The target was a DUF2452 domain-containing protein from Gammaproteobacteria.

Target sequence: MTNKTKNNSLLPYGTSSSAPAIKLPDLKLFHSERGSIARNYFENAAELLNKEFNELKELSQLNDIVYGASYNFVPRVGQKYHLYQKEDGSYLLSMIENWKTYKFLASVTYTADSVWKRS

Starting minibinder sequence: AVRLLRALRRKVRRKLRFLKRQYRITFRDFGRAKRALAEAEAAGGPEGERRAKEARNEAEDNEPLLVLAEAFMKFAEQMIAELSEMIAAQ

Backbone model:
């Protein structure tokens, strides 16, 4: 499946250019049930892999942004923070919610694996 | 993040190896069906016609499976390449 799930990401929609697209042949009929089962298997496998790939790609891009953001605290595991963009395009991470001075981009949570995840 | 990217790449590589094995099996079955078709057509008669129909149906079922497997292998190869670029950029 190429449909994006939970795509409220800050990331440019152009990320779809990196995701592989699979075009399965449009076969009308199989003379056996086995052929139909095999087609369904490949379609489902492609859909699951594509979903996993897109999720990891978005996660990697989020982490690039958050690790490049400015902040004066040591992140705590499980704690929610808020990512903002300044007028000059740089990023900052803050404990402050609804900070109207800067453009709010996302809420993020720091995990035990040192991976930032969208909250 | 690199750890998760590498894990997915390993998963896709594992699926690709499985698909290559299934492709080889299906290719062999397709070839067997085509040879059986040629033998049945050469034999002729009512029995030859019956056997030809069965072999033709089997070949027609196997050929689309080869096409599907090839499409998925190309998809998997593209995904591995993209993951490798992302890992290298870390």
């Amino acid at each position: 499946m190429t449909n994006k799930t939970k795509n409220n990401s800050l990331l440019p929609y152009g990320t779809s250019s990196s995701a592989p697209a699979i075009k399965l042949p449009d076969l009308k009929l199989f003379h056996s049930e086995r052929g139909s089962i095999a087609r369904n298997y490949f379609e489902n496998a492609a859909e699951l892999l594509n979903k996993e790939f897109n999720e990891l790609k978005e996660l990697s891009q989020l982490n690039d942004i958050v690790y490049g953001a400015s902040y004066n605290f040591v992140p705590r595991v499980g704690q929610k923070y808020h990512l903002y963009q300044k007028e000059d395009g740089s990023y900052l991470l803050s404990m402050i919610e609804n900070w109207k001075t800067y453009k709010f981009l996302a809420s993020v949570t720091y995990t035990a694996d040192s991976v930032w995840k969208r909250s | 993040a690199v750890r998760l990217l590498r894990a997915l790449r390993r998963k896709v590589r594992r699926k690709l190896r499985f698909l290559k094995r299934q492709y080889r099996i299906t290719f062999r079955d397709f070839g067997r069906a085509k040879r059986a078709l040629a033998e049945a057509e050469a034999a002729g008669g009512p029995e030859g016609e019956r056997r030809a129909k069965e072999a033709r149906n089997e070949a027609e079922d196997n050929e689309p499976l080869l096409v599907l497997a090839e499409a998925f292998m190309k998809f998997a190869e593209q995904m591995i390449a993209e993951l490798s670029e992302m890992i290298a950029a870390q």

All structures and binding outcomes here were computed predictions of the interface, untested by experiment.

## Candidate 1: p.Pro64Gln

Predicted binding was improved by p.Pro64Gln, in the binder's second helix. Proline had rested against target Leu27 and Phe30; glutamine kept both, reached Lys28 and hydrogen-bonded to its backbone. Binder Asp61 also met target Phe30, although binder Phe72 lost target Leu49. The longer reach may have helped, as may the removal of a proline, which tends to strain a helix. This candidate became the current lead.

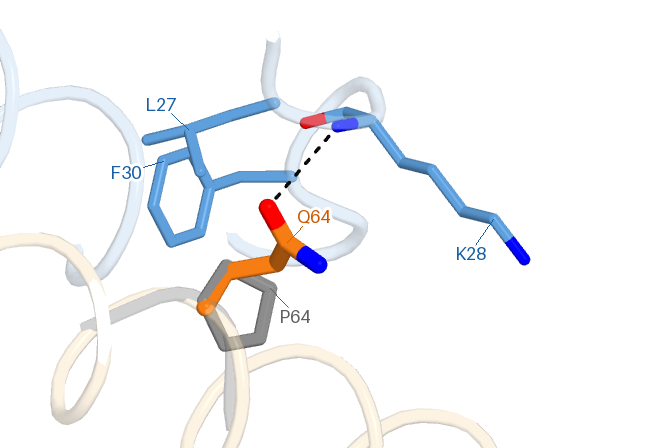
The p.Pro64Gln site, with the old side chain in gray, the new one in orange and target Leu27, Lys28 and Phe30 in blue. In every panel, a dashed line is a polar contact in that particular model; a bond that most other predictions lack is treated as absent in the text.

## Candidate 2: p.Phe72Trp

Further along the second helix, p.Phe72Trp brought a predicted loss. Tryptophan retained the phenylalanine's contacts with target Phe42, Ala45 and Ala46, added Ile22 and Leu49, and hydrogen-bonded to the Phe42 backbone. Binder Lys15, however, parted from target Leu49. The larger ring may have won its contacts at the expense of the surrounding fit.

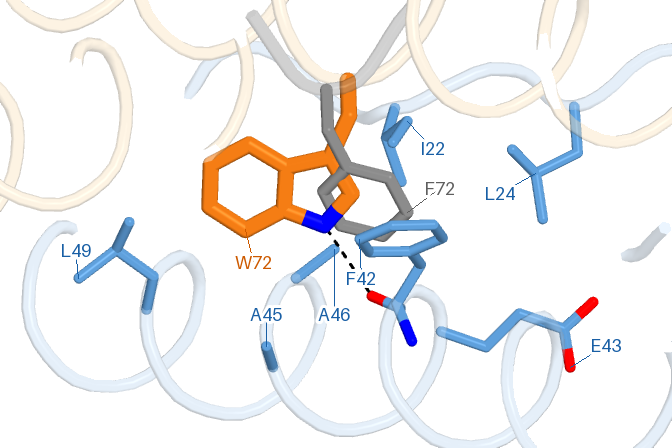
The change p.Phe72Trp among target Ile22, Phe42, Ala45, Ala46 and Leu49.

## Candidate 3: p.Leu68Trp

With p.Leu68Trp, also in the second helix, predicted binding was greatly reduced. Leucine had nestled among target Leu24, Arg39 and Phe42, whereas the tryptophan candidate could not be placed reliably on the target. The space was probably too tight for an indole ring.

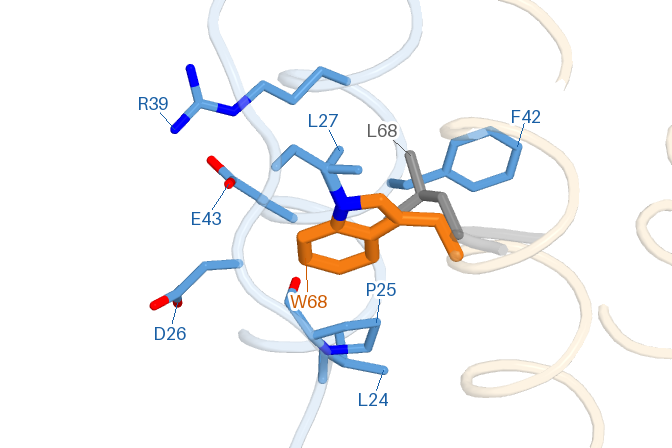
Target Leu24, Arg39 and Phe42 around p.Leu68Trp.

## Candidate 4: p.Ala1Tyr

At the binder's amino terminus, p.Ala1Tyr reduced predicted binding. Alanine had only grazed target Val115, while tyrosine lay against Leu56 and Ser60 and hydrogen-bonded to the Leu56 backbone. These added contacts did not explain the loss, and the current lead kept its alanine.

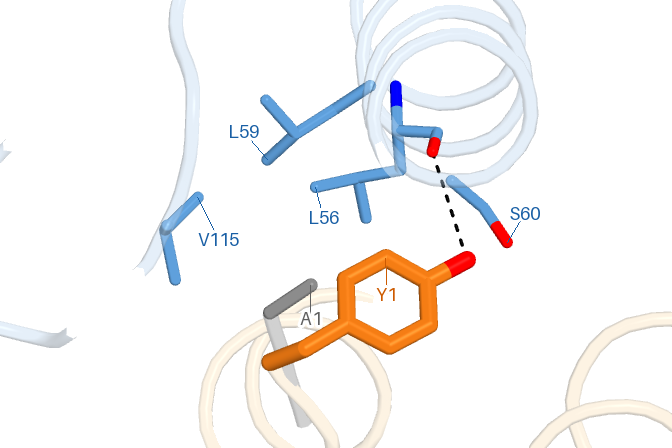
The change p.Ala1Tyr beside target Leu56, Ser60 and Val115.

## Candidate 5: p.Leu68Phe

A predicted loss followed p.Leu68Phe. The ring kept target Leu24 and Phe42, gave up Arg39, and reached Pro25, Leu27 and Glu43. Binder Phe18 and Leu65 gained contacts, but binder Lys15, Gln64 and Phe72 lost target Leu49, Leu27 and Phe42, respectively. As with tryptophan, aromatic bulk seemed hard to accommodate here.

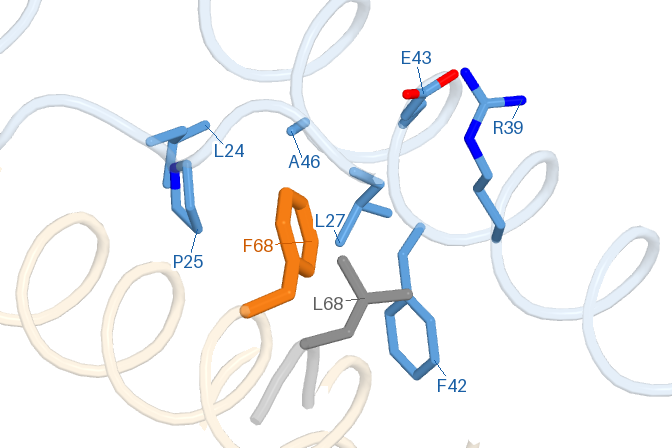
The p.Leu68Phe site with target Leu24, Pro25, Leu27, Arg39, Phe42 and Glu43.

## Candidate 6: p.Arg3His

In the first helix, p.Arg3His left predicted binding essentially unchanged. Arginine had merely brushed target Asp113, and histidine found no lasting partner, so there was apparently little to lose. The change was not carried forward.

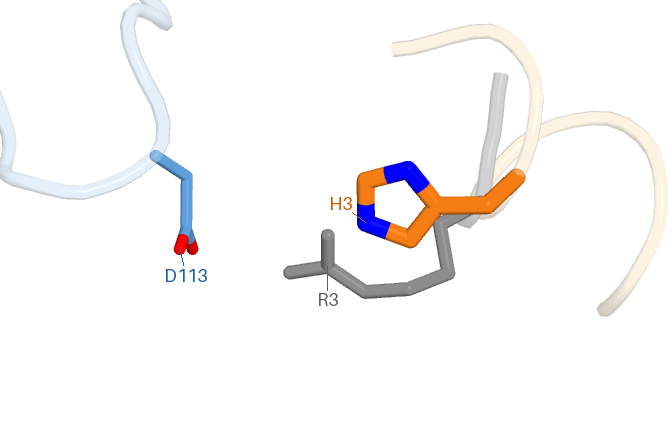
The change p.Arg3His, shown with target Asp113.

## Candidate 7: p.Met79Tyr

The second-helix change p.Met79Tyr caused a large predicted loss. Methionine had fitted against target Leu49 and Phe53; with tyrosine, no dependable arrangement of the complex emerged. A flexible, nonpolar chain could presumably follow this surface in a way that a rigid ring with a polar tip could not.

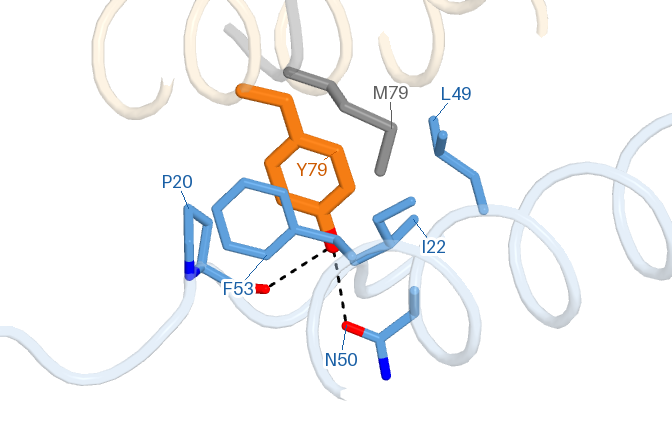
Target Leu49 and Phe53 near p.Met79Tyr.

## Candidate 8: p.Ala1Met

At the terminus, p.Ala1Met gave a predicted gain. In place of alanine's glancing contact with target Val115, methionine stretched across Leu56, Leu59 and Ser60, and binder Phe72 regained target Leu49. Its pliable hydrophobic chain probably suited these helical leucines better than tyrosine had. The current lead now carried Met1 and Gln64.

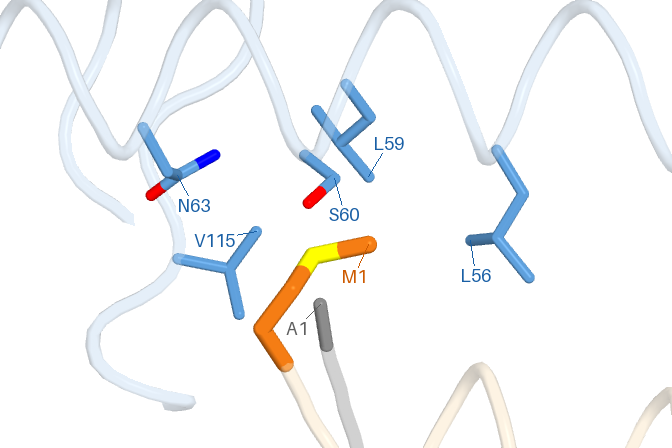
The p.Ala1Met site with target Leu56, Leu59, Ser60 and Val115.

## Candidate 9: p.Leu83Tyr

Predicted binding was sharply reduced by p.Leu83Tyr, late in the second helix. Leucine had leaned on target Phe53, and its replacement left the binder's placement uncertain. Together with the result at binder position 79, this suggested that the surface around target Phe53 accepted tyrosine poorly.

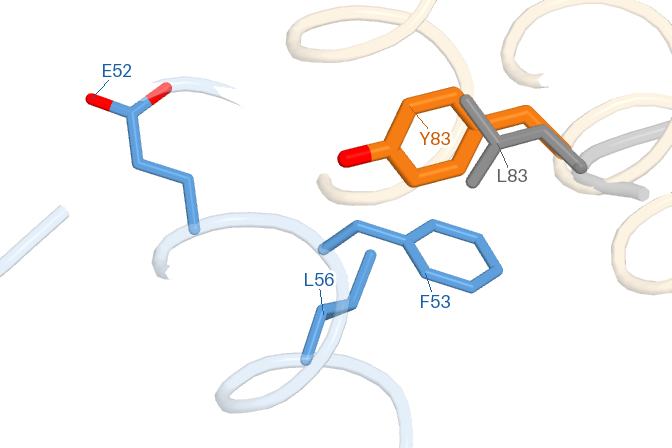
The change p.Leu83Tyr beside target Glu52, Phe53 and Leu56.

## Candidate 10: p.Met1Lys

The terminal change p.Met1Lys produced a large predicted loss. Methionine had covered target Leu56, Leu59 and Ser60, but lysine only skimmed Ser60 and Asn63. Both side chains are long and flexible, so the likely cause was lysine's charge, which prefers water to a leucine surface.

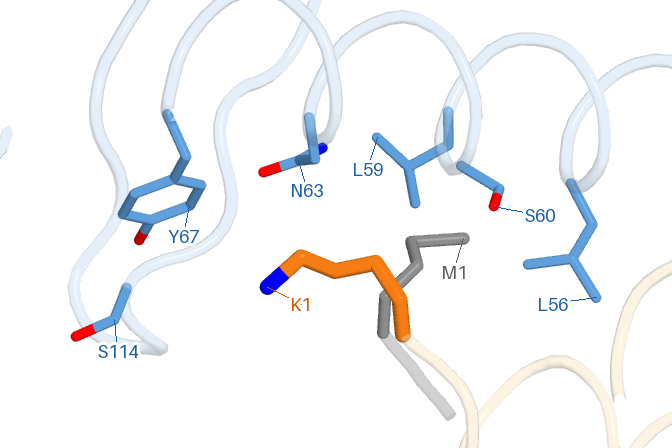
Target Leu56, Leu59, Ser60 and Asn63 near p.Met1Lys.

## Candidate 11: p.Lys11Leu

Predicted binding was reduced when p.Lys11Leu was made in the first helix. Leucine preserved the contact with target Leu49, which binder Val12 now also touched, but it could not replace lysine's salt bridge to target Glu52. Here the charge pair appeared to be worth more than extra nonpolar contact.

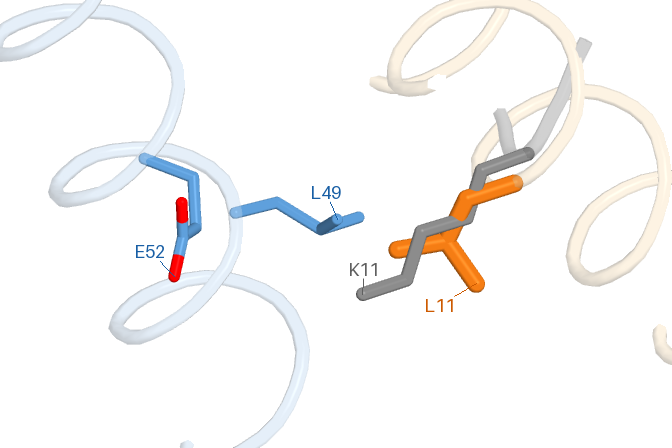
The p.Lys11Leu site with target Leu49 and Glu52.

## Candidate 12: p.Gln64Arg

Neither a clear predicted gain nor a loss came from p.Gln64Arg. Arginine stayed against target Lys28 and Phe30, but lost Leu27 and the backbone hydrogen bond, and set its positive charge near that of Lys28. Binder Val67 also lost target Leu27. This tolerance suggested that the earlier gain owed more to replacing proline than to the hydrogen bond. The current lead retained glutamine.

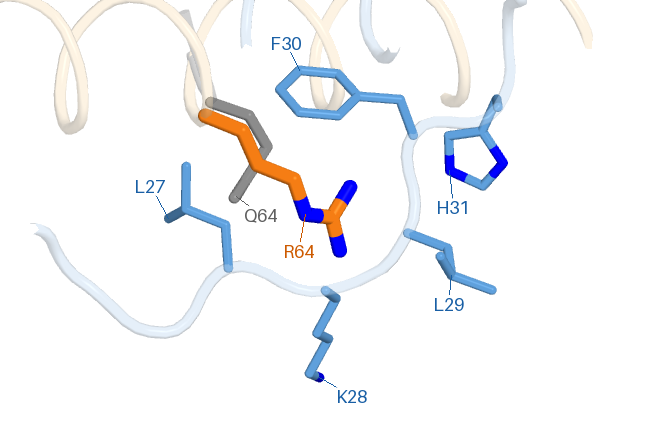
The change p.Gln64Arg alongside target Leu27, Lys28 and Phe30.

## Candidate 13: p.Leu8Ile

In the first helix, p.Leu8Ile greatly reduced predicted binding. Leucine had spanned target Glu52, Phe53 and Leu56, whereas isoleucine reached only Leu56. Binder Met1 and Phe75 also slipped from target Leu56 and Ala46, respectively. Since the two residues are isomers, shape was the probable cause: isoleucine branches closer to the backbone and presents a narrower tip.

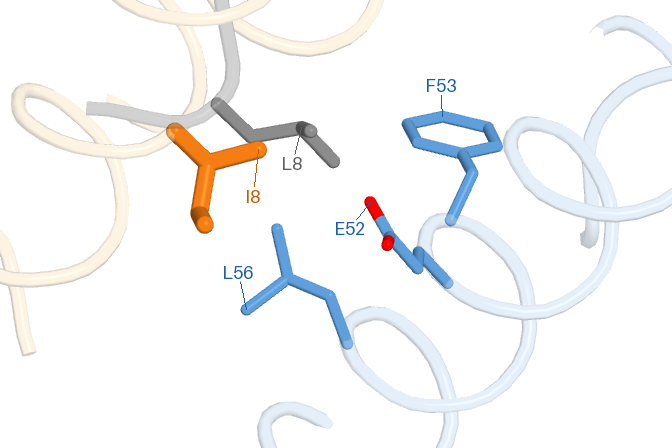
Target Glu52, Phe53 and Leu56 around p.Leu8Ile.

## Candidate 14: p.Phe75Gly

The second-helix change p.Phe75Gly improved predicted binding. Phenylalanine had touched target Ala21, Ile22, Ala46, Leu49 and Asn50, while glycine scarcely reached Ala21 and Ile22. Nearby, however, binder Leu68, Ala69 and Phe72 gained target Pro25, Phe42 and Leu24, respectively, as binder Val67 let go of target Pro25 and Leu27. Removing the ring may have let the helix settle more comfortably against the target. Gly75 joined Met1 and Gln64 in the current lead.

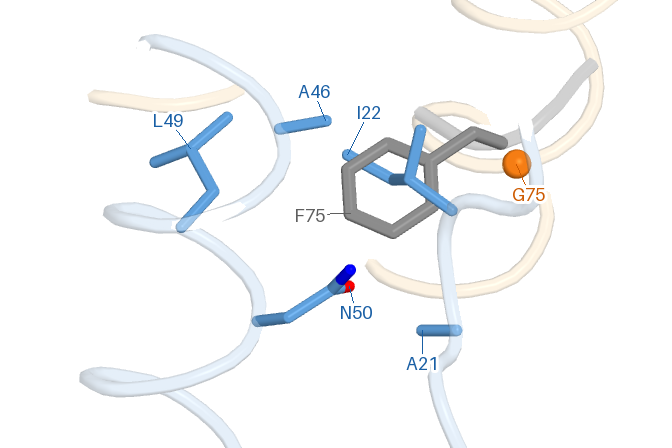
The p.Phe75Gly site with target Ala21, Ile22, Ala46, Leu49 and Asn50.

## Candidate 15: p.Phe18Ala

Predicted binding held about level with p.Phe18Ala, in the first helix. The ring had made only marginal contact with target Tyr41, and alanine had no steady partner. Although binder Met79 lost target Ala21, the ring seemed dispensable. The current lead stayed as it was.

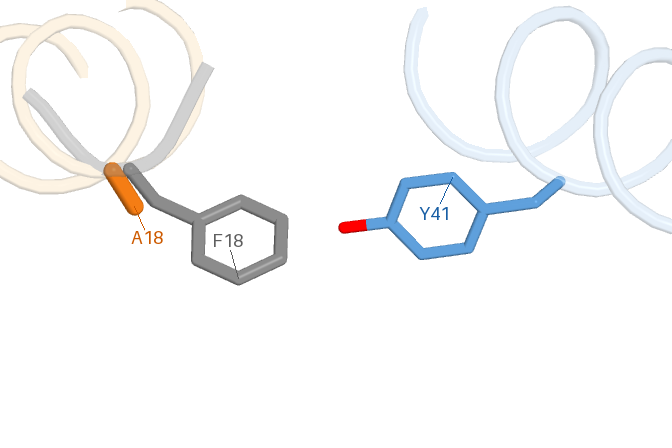
The change p.Phe18Ala, shown with target Tyr41.

## Candidate 16: p.Ala69Leu

After p.Ala69Leu, in the second helix, predicted binding was much the same. Both residues touched target Phe42. Binder Gln22 and Leu65 now met that ring too, and binder Phe18 met target Tyr41, but contacts with target Ala21, Pro25 and Phe30 were lost elsewhere. These shifts may have offset one another, and alanine remained.

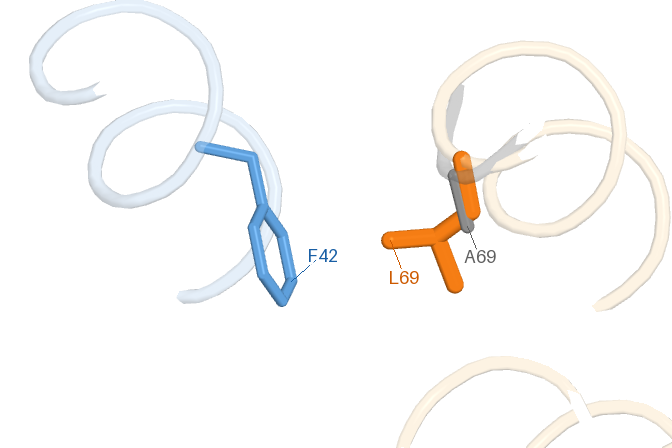
Target Phe42 beside p.Ala69Leu.

## Candidate 17: p.Met1Trp

A large predicted loss accompanied p.Met1Trp. Tryptophan touched target Leu56, Leu59 and Ser60, as methionine had, but a salt bridge present in the current lead, between binder Arg3 and target Asp113, disappeared. The contacts did not clearly account for so large an effect. As with tyrosine, a rigid ring may have sat awkwardly at the terminus.

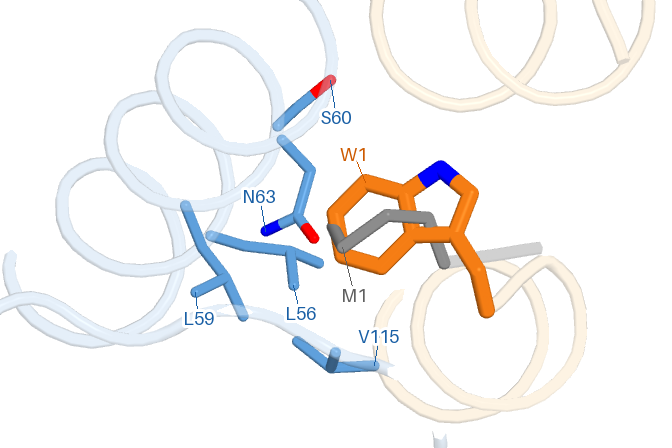
The p.Met1Trp site with target Leu56, Leu59 and Ser60.

## Candidate 18: p.Leu68Val

The change p.Leu68Val left predicted binding effectively unchanged. Valine held on to target Leu24, Leu27 and Phe42 while giving up leucine's contacts with Pro25 and Arg39. Set beside the aromatic candidates, this suggested that a compact aliphatic group was sufficient here. Leucine was retained.

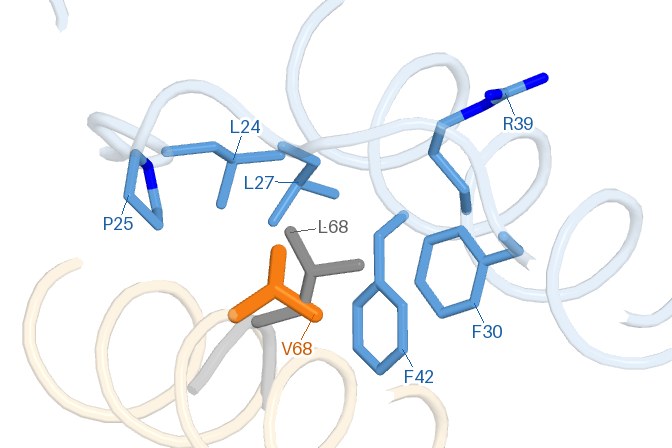
Target Leu24, Pro25, Leu27, Arg39 and Phe42 around p.Leu68Val.

## What the predictions favored

Candidate 14, carrying p.Ala1Met, p.Pro64Gln and p.Phe75Gly, ranked best in the series, with a confidently modelled interface and predicted binding far better than that of the start.

Final minibinder sequence: MVRLLRALRRKVRRKLRFLKRQYRITFRDFGRAKRALAEAEAAGGPEGERRAKEARNEAEDNEQLLVLAEAFMKGAEQMIAELSEMIAAQ

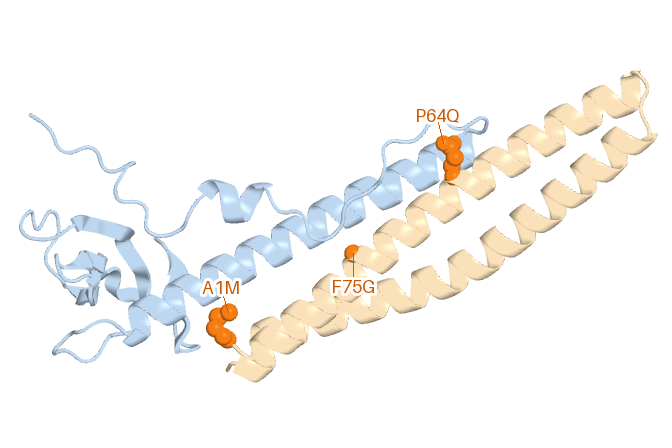
The whole final complex, with the target in pale blue, the binder in pale orange and the side chains that differ from the start as orange spheres.

The predictions favored a closely fitted nonpolar face along the target's helical stretch from Phe42 to Leu59. On the binder, this meant flexible Met1 against target Leu56 and Leu59; Leu8, Met79 and Leu83 around target Phe53; and Phe72, with leucine or valine at position 68, between target Leu24 and Phe42. At binder position 75, glycine was preferred to a bulky ring.

Among polar positions, the predictions favored binder Lys11 paired with target Glu52, and glutamine or arginine over proline at binder position 64, beside the target's Lys28 and Phe30. Binder Asp61 hydrogen-bonded to the same loop and binder Glu82 paired with target Lys57, although neither was varied. Binder positions 3, 18 and 69 tolerated the changes tried.

The changes to avoid in the binder, on these predictions, were aromatic rings at positions 1 and 68, tryptophan at 72, tyrosine at 79 or 83, isoleucine at 8, lysine at 1 and loss of the charge at 11. Side chains that fitted alongside their neighbors generally fared better than those that simply touched more of the target.